Side-chain choices in an antibody Fv against a RelE/ParE family toxin

The starting design was an antibody Fv modelled against the helices and N-terminal strand of a type II toxin-antitoxin system RelE/ParE family toxin from Flavobacteriales. All structures and binding effects were computed, not measured. Residues were numbered sequentially along each chain, not by an antibody scheme.

Target sequence: MRIIWSSKAETDLYNIIGYIHEYSPLNAKKVLKSILEFSETFANRPYKYQKEEFFNDESVRRAVTYSYRIVYKIYKEDIKILRVFNTRQQPNKI

Starting design: VH: QVQLVQSGAEVKKPGSSVKVSCKASGGIFSDMVYSWVRQAPGQGLEYLGYILVAIGDTNYNEKFKGRVTITADKSTSTAYMELSSLRSEDTAVYYCARAKLDFSSTKISIDVWGQGTMVTVSS VL: DVVMTQSPLSLPVTLGQPASISCRSSQSLYDPNNGNFLNWFQQRPGQSPRRLIYKASLRSSGVPDRFSGSGSGTDFTLKISRVEAEDVGVYYCMQNFHDPLTFGQGTKLEIK

Co-folded model of the target and the binder:
């Protein structure tokens, strides 16, 4: 099962790591690696994490770490990363 | 459209350094990977290294490690390559190139090229 | 380093005829999830390179459909179905699966 990143999710991630990089280049590198590694695990158990309630769609899931929320959609042969939020961001800011 | 405009030709003495600039327009500079590739007269292409601008992460071809430094300045949307301890065999056209990081594979690509900068090393 | 070997190194072609360029990699470029990490570039005389093909078979935007790429693993081919005068130049394959990125020696396409 492939992991695919939407352009919106890529922009989200670049904004997050760009913000961190302004005061901690080393931490920005660690965060980038952590998020990419976490997303790779979704292929093993796609339904492991809870439904993202705002989409009202069983195939749209939300995976949460201490610092970040990743929203993804399950397709037949692919998982598409839709959004990445810092957990300090309000979910209703769309 | 994306454009990469490089600094002008340079003539250098052996043992000196050269710093080539690559100014980007179009797209978001901080979202990109900038690579450097050279071509000696009548020869093929040789990869030097890259920078991932968002985090300042660099990777250098081991052949040039210790002589090459790749940097980026977000405020001017400009990438730089500096090659030190120049030799006559470093005479080449130096290209900057860019692409997005492929988050699915983390592989560095090359899709847009600058116009090239001729660096001549002669005594 | 992964060695990329092109053949032929010189390719004289009659206008309107097909052309074929081979590229062989010393290591596999295939990933089960992402396909083949093989690219083709065209360098016209006096110009910087231009990407034609990525992931072995996908044409870049604006590249004519007479250019096609094929192959998998270690063996790859660039084909031009009907050579035009503007196709004169040097063609390079490049792998971006293994670090560092490496190029083939180039194939010079000329019109007979």
């Amino acid at each position: 099962m492939r992991i695919i990143w939407s352009s919106k999710a890529e922009t989200d991630l670049y904004n997050i790591i760009g913000y961190i990089h302004e005061y901690s280049p080393l931490n920005a590198k660690k965060v980038l690696k952590s998020i990419l590694e976490f997303s790779e695990t979704f292929a093993n158990r796609p339904y492991k994490y809870q439904k993202e309630e705002f989409f009202n769609d069983e195939s749209v899931r939300r995976a949460v770490t201490y610092s970040y929320r990743i929203v993804y959609k399950i397709y037949k042969e692919d998982i598409k990363i839709l959004r990445v939020f810092n957990t300090r961001q309000q979910p209703n800011k769309i | 459209q994306v454009q990469l405009v490089q600094s002008g030709a340079e003539v250098k003495k052996p043992g000196s350094s050269v710093k080539v600039s690559c100014k980007a327009s179009g797209g978001i500079f901080s979202d990109m990977v900038y690579s450097w590739v050279r071509q000696a007269p009548g020869q093929g292409l040789e990869y030097l290294g890259y920078i991932l601008v968002a985090i300042g992460d660099t990777n250098y071809n081991e052949k040039f490690k210790g002589r090459v430094t790749i940097t980026a300045d977000k405020s001017t949307s400009t990438a730089y390559m500096e090659l030190s301890s120049l030799r006559s065999e470093d005479t080449a056209v130096y290209y900057c190139a860019r692409a997005k990081l492929d988050f699915s594979s983390t592989k560095i690509s090359i899709d847009v090229w600058g116009q090239g900068t001729m660096v001549t090393v002669s005594s | 380093d992964v060695v990329m070997t092109q053949s032929p190194l010189s390719l004289p072609v009659t206008l309107g005829q097909p052309a074929s360029i081979s590229c062989r990699s010393s290591q596999s470029l295939y990933d089960p999830n992402n396909g083949n990490f093989l690219n083709w570039f065209q360098q016209r005389p006096g110009q910087s390179p231009r990407r034609l093909i990525y992931k072995a078979s996908l044409r870049s935007s604006g590249v004519p459909d007479r250019f096609s790429g094929s192959g998998s693993g270690t063996d790859f081919t660039l084909k031009i179905s009907r050579v035009e005068a503007e196709d004169v130049g040097v063609y390079y394959c490049m792998q971006n699966f293994h670090d560092p990125l490496t190029f083939g020696q180039g194939t010079k396409l000329e019109i007979k």

The VH loops made most of the interface. In CDR-H3, VH F103 sat among target W5, E10, L13, Y14 and L36, while VH K100 formed a salt bridge with target E10, VH S104 hydrogen-bonded to the backbone of target I3, and VH T106 rested on target L36. In CDR-H2, VH A54 touched target Y14, VH I55 lay against target I17, H21, A28 and K29, and VH D57 paired with that same lysine. VH D31, in CDR-H1, also met target Y14. Each variant was built on the best design so far, the incumbent, and compared with it.

Versus the starting design, VH A54Y was predicted to bind worse. The alanine had fitted against target Y14, whereas the tyrosine variant could not be placed reliably on the target. A space suited to a methyl group may have been too tight for an aromatic ring.

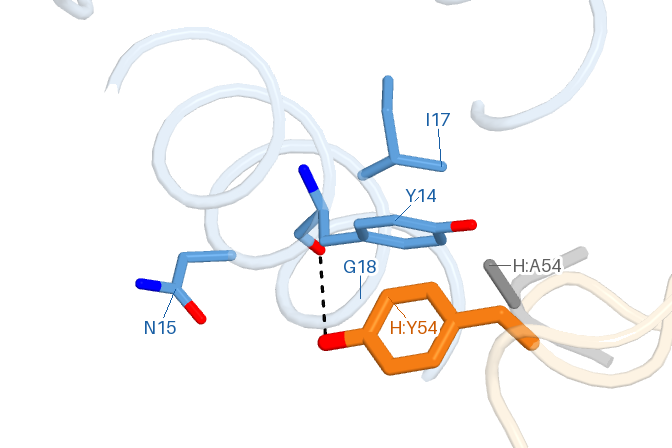
VH A54Y near target Y14, N15 and I17, with the old side chain in gray, the new one in orange and target residues in blue. These views use one predicted model apiece and draw its polar contacts as dashes; some don't hold up in repeat predictions, and the text doesn't count them.

With VH F103M/T106M in place, the target was predicted to be engaged less well than by the incumbent. VH F103 had filled a largely hydrophobic patch, sharing target L36 with VH T106, and the variant had no dependable pose. Flexible methionines may have defined this surface poorly, though neither mutation could be blamed individually.

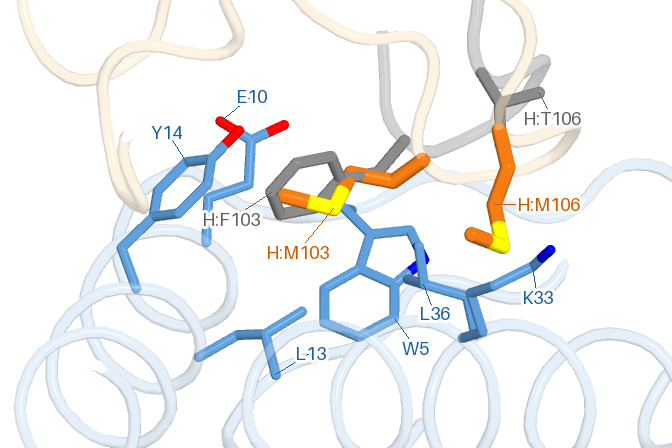
VH F103M/T106M with target W5, E10, L13, Y14, K33 and L36.

Following VH D31L/F103R, the complex showed impaired predicted binding. Both original residues had contacted target Y14, and the placement of their replacements was uncertain. Burying arginine's charge among target W5, L13 and L36 was a plausible cost, but the leucine could also have contributed.

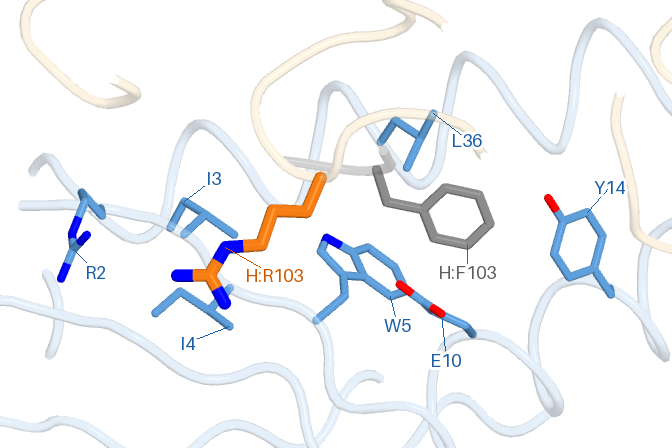
VH F103R, laid onto the earlier design's pose, with target W5, E10, Y14 and L36.

Compared with the incumbent, VH I55Y/VL N33M was expected to bind worse. VH I55 had combined side-chain packing with a backbone hydrogen bond to target H21, while VL N33, in CDR-L1, had only grazed target M1 and R2. No clear binding geometry emerged, so crowding by the larger tyrosine remained a conjecture.

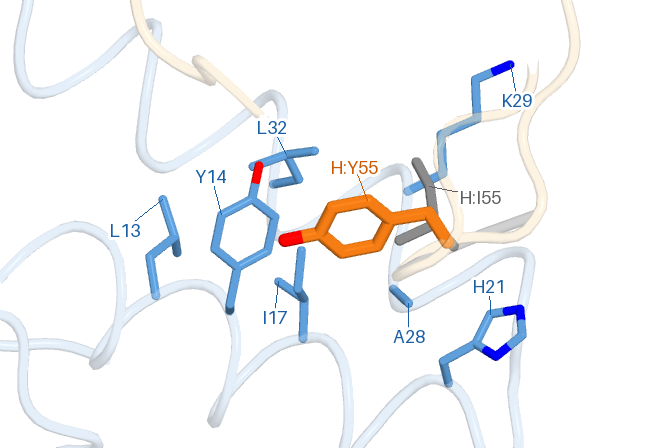
VH I55Y, overlaid on the earlier design's pose, with target I17, H21, A28 and K29.

With VH D31F in place, modelled engagement of the target was weaker. The aspartate had leaned on target Y14 and made a backbone hydrogen bond with it. Phenylalanine can in principle stack against tyrosine, but there was no trustworthy pose to support such a pairing here.

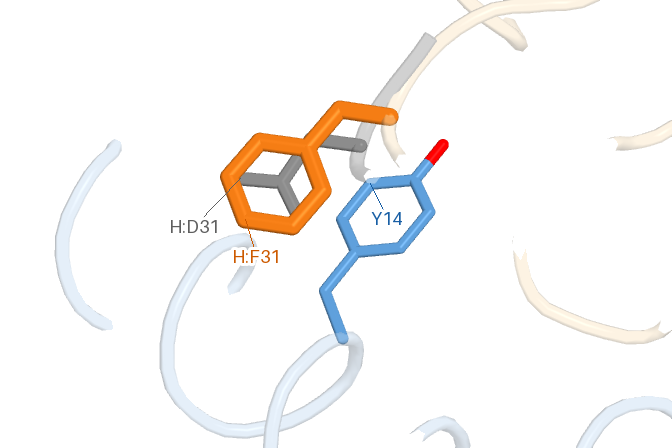
VH D31F beside target Y14.

After VL N33W, the complex showed poorer computed binding. The asparagine had made only glancing contact with target M1 and R2. Tryptophan offered much more surface for packing, yet the variant settled into no well-defined position.

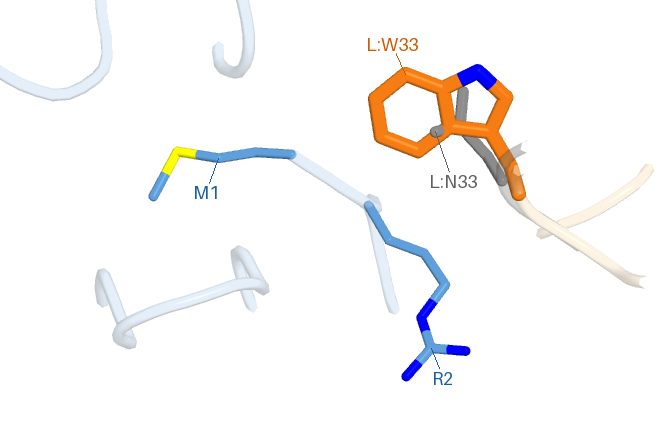
VL N33W beside target M1 and R2.

Against the incumbent, VL N33G was predicted to bind worse, and the starting design stayed in place. The pose was again uncertain, and the asparagine's faint contacts with target M1 and R2 did not explain the loss. Glycine may have made the loop more flexible.

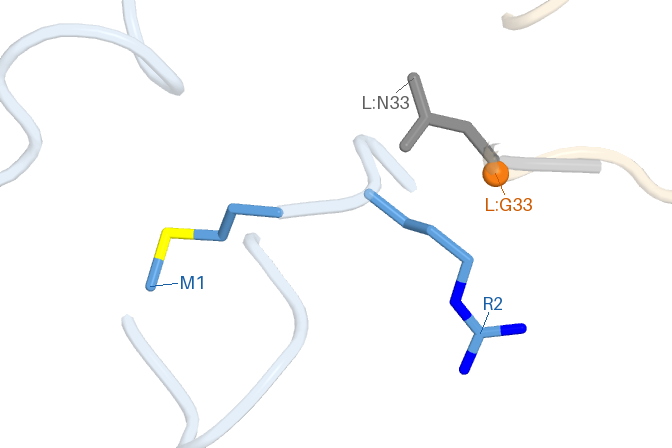
VL N33G, laid onto the earlier design's pose, with target M1 and R2.

With VH D31R in place, the target was predicted to be engaged far better, and this variant became the incumbent. Arginine kept the packing and backbone hydrogen bond at target Y14 and also reached target T11, lying against it and hydrogen-bonding to it. A long side chain with a hydrogen-bond donor at its tip apparently suited these neighbouring turns of helix, and neither aspartate nor phenylalanine offered that combination.

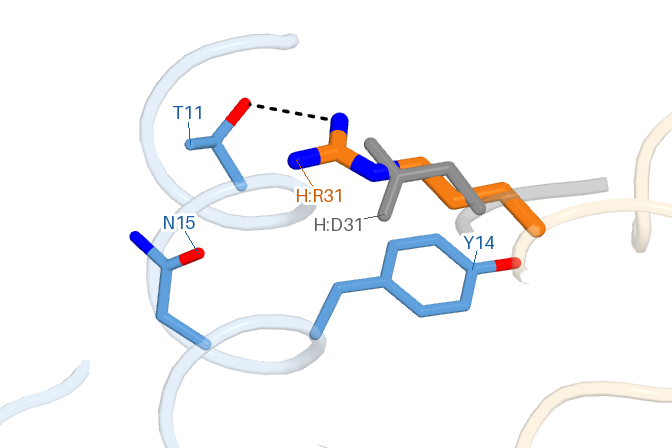
VH D31R with target T11, Y14 and N15.

Following VH D57E/VL N34R, predicted binding was impaired. The longer glutamate still touched target K29, but its salt bridge moved from that lysine to target K33. VL position 34 exchanged a marginal contact with target R2 for one with target E40. The original charge pair may have been the better fit, although the two mutations were not separated.

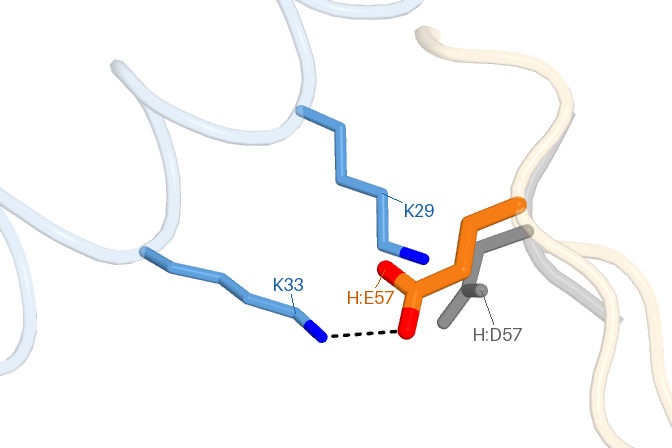
VH D57E with target K29 and K33.

Versus the incumbent, VH R31L/I55H was computed to bind far worse, and its position on the target was unresolved. Leucine could not supply arginine's hydrogen bond to target T11, and histidine put a polar ring where isoleucine had nestled against target I17, A28 and K29. Either change could have accounted for much of the loss.

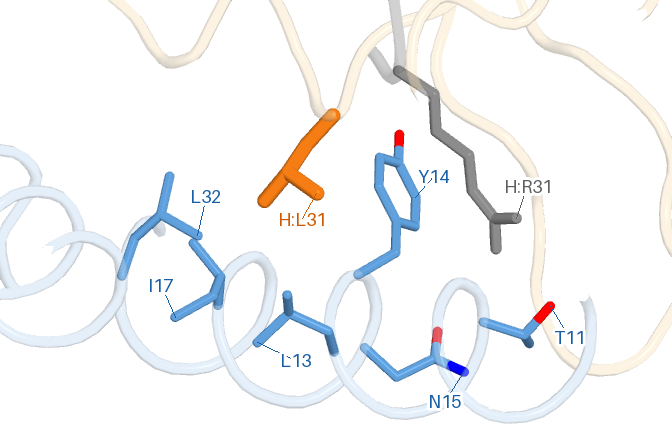
VH R31L with target T11, L13, Y14 and N15.

With VH R31S/F103L in place, predicted engagement fell far below the incumbent's. No reliable pose was obtained. Serine was probably too short to span target T11 and Y14 as arginine had, and leucine offered less surface than phenylalanine to the patch around target W5 and L13.

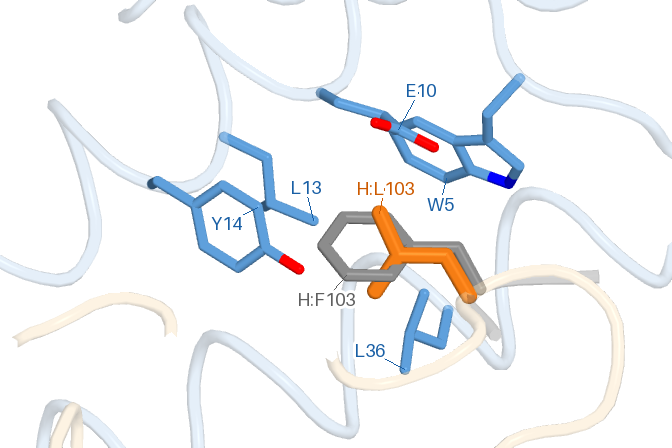
VH F103L with target W5, E10, L13, Y14 and L36.

Following VH T106R, the complex showed improved predicted binding, and the mutation was carried forward with VH D31R. Threonine had simply rested on target L36. Arginine preserved that contact and added salt bridges to target E37 and E40. Its aliphatic stem and charged tip seemed well matched to a helix presenting a leucine beside acidic residues.

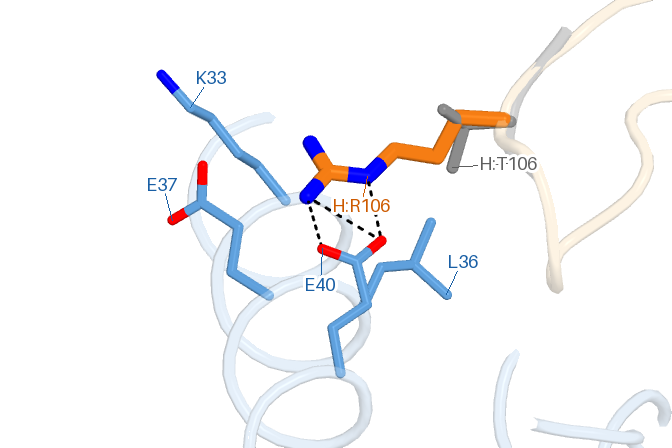
VH T106R with target K33, L36, E37 and E40.

Relative to this new incumbent, VH D57T/R106S was predicted to bind far worse. Threonine lost the salt bridge to target K29 and scarcely reached that residue. Serine lost the bridges to target E37 and E40, only brushing L36 and E40. Removing charge pairs from separate loops at once probably explained the size of the drop.

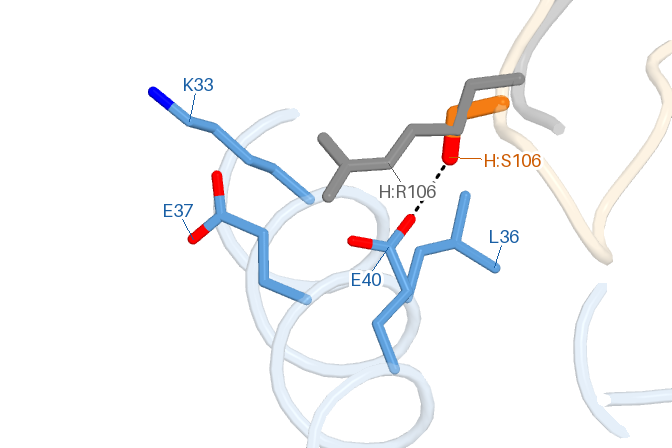
VH R106S with target K33, L36, E37 and E40.

With VH F103W/VL K55E in place, modelled engagement was far weaker. Tryptophan retained phenylalanine's partners and added target L32. In CDR-L2, the glutamate removed a positive charge from near target R2 but found no stable contact of its own. Both changes looked reasonable locally, yet VH R106 lost its salt bridge to target E37. The larger ring may have shifted CDR-H3, though the VL mutation could not be excluded as a cause.

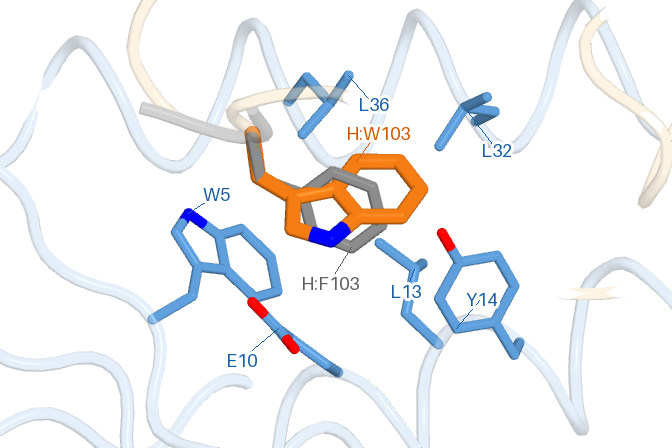
VH F103W with target W5, E10, L13, Y14, L32 and L36.

After VH F103M/VL K55S, the complex showed reduced computed binding. Methionine touched the same target residues as phenylalanine, and serine removed the like-charge approach to target R2 without forming a lasting contact. The contacts alone therefore did not explain the result. A flat, rigid ring may have filled the patch better than a flexible chain.

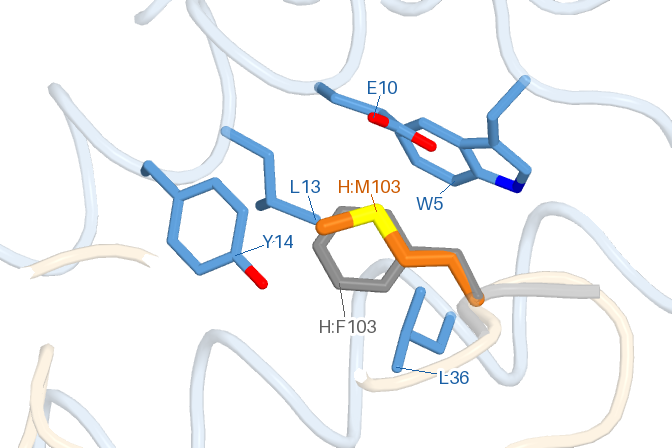
VH F103M with target W5, E10, L13, Y14 and L36.

Versus the incumbent, VH R106S/VL N33Y was expected to bind far worse. Serine again gave up the salt bridges to target E37 and E40 and most of the contact with L36. VL N33 lay against target R2 in this incumbent, whereas tyrosine lay against target M1 instead, an exchange that evidently did not compensate.

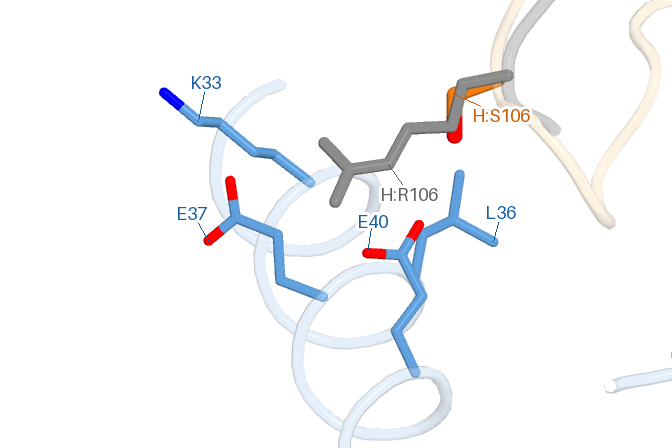
VH R106S beside target K33, L36, E37 and E40.

With only VH R106S in place, the target was predicted to be engaged worse than by the incumbent. Serine merely skimmed target L36 and E40, which supported the value of arginine's packing and salt bridges. The loss was smaller than when VH D57T or VL N33Y had accompanied this mutation, suggesting that each of those had carried its own cost.

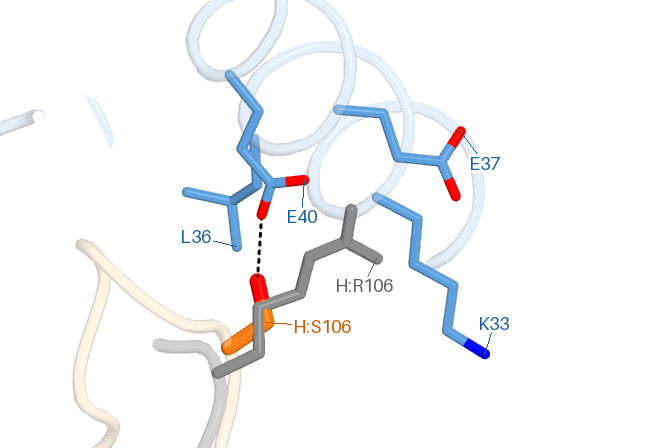
VH R106S near target K33, L36, E37 and E40.

Following VH G56L/VL N33R, predicted binding improved, and the variant became the incumbent. Leucine packed against target H21, which glycine had hardly reached. The VL arginine kept the contact with target R2 despite their like charges and added a hydrogen bond to the backbone of target M1. VH R106 also gained packing against target E37. Since both mutations added contacts and neither was tested alone, the credit belonged to the pair.

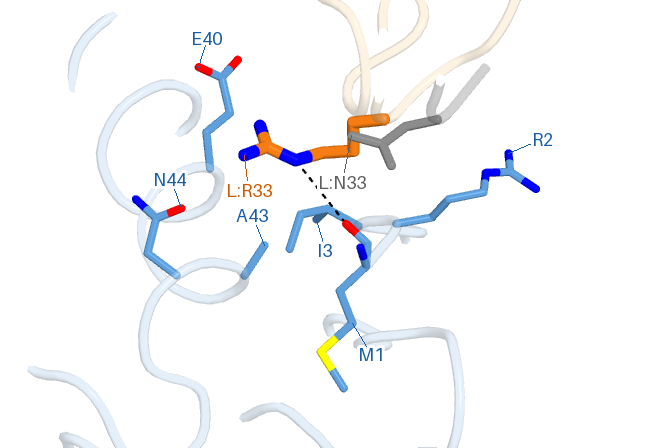
VL N33R with target M1, R2, I3, E40, A43 and N44.

The best design overall carried VH D31R/G56L/T106R and VL N33R. It was predicted to bind far better than the starting design, and its interface was modelled with confidence.

Final design: VH: QVQLVQSGAEVKKPGSSVKVSCKASGGIFSRMVYSWVRQAPGQGLEYLGYILVAILDTNYNEKFKGRVTITADKSTSTAYMELSSLRSEDTAVYYCARAKLDFSSRKISIDVWGQGTMVTVSS VL: DVVMTQSPLSLPVTLGQPASISCRSSQSLYDPRNGNFLNWFQQRPGQSPRRLIYKASLRSSGVPDRFSGSGSGTDFTLKISRVEAEDVGVYYCMQNFHDPLTFGQGTKLEIK

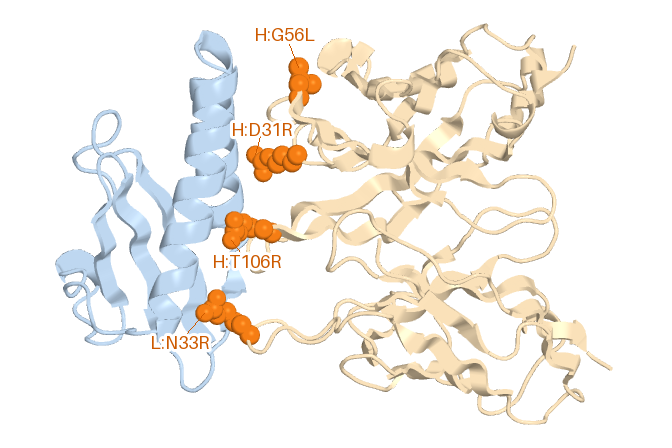
The whole final complex, with the target in pale blue, the binder in pale orange and side chains that differ from the start as orange spheres.

Taken together, the predictions favored a hydrophobic centre flanked by long polar side chains. Phenylalanine at VH 103 occupied the patch formed by target W5, E10, L13, Y14 and L36, with VH S104 bonded to the backbone of target I3. The clearest preferences were for arginine at VH 31, spanning target T11 and Y14, and at VH 106, crossing target L36 to pair with E37 and E40. In CDR-H2, the favored arrangement was a small alanine at VH 54, an aliphatic isoleucine at VH 55 and an aspartate at VH 57 facing target K29. Leucine at VH 56, against target H21, and arginine at VL 33, at the target's N-terminus, were favored jointly.

The predictions disfavored tyrosine at VH 54, phenylalanine at VH 31, serine at VH 106, and tryptophan or glycine at VL 33. Every variant that replaced VH I55, D57 or F103 also fared worse, although each carried a second mutation. Added bulk alone was an unreliable route to better predicted binding: the favored side chains kept their existing contacts and reached a further partner.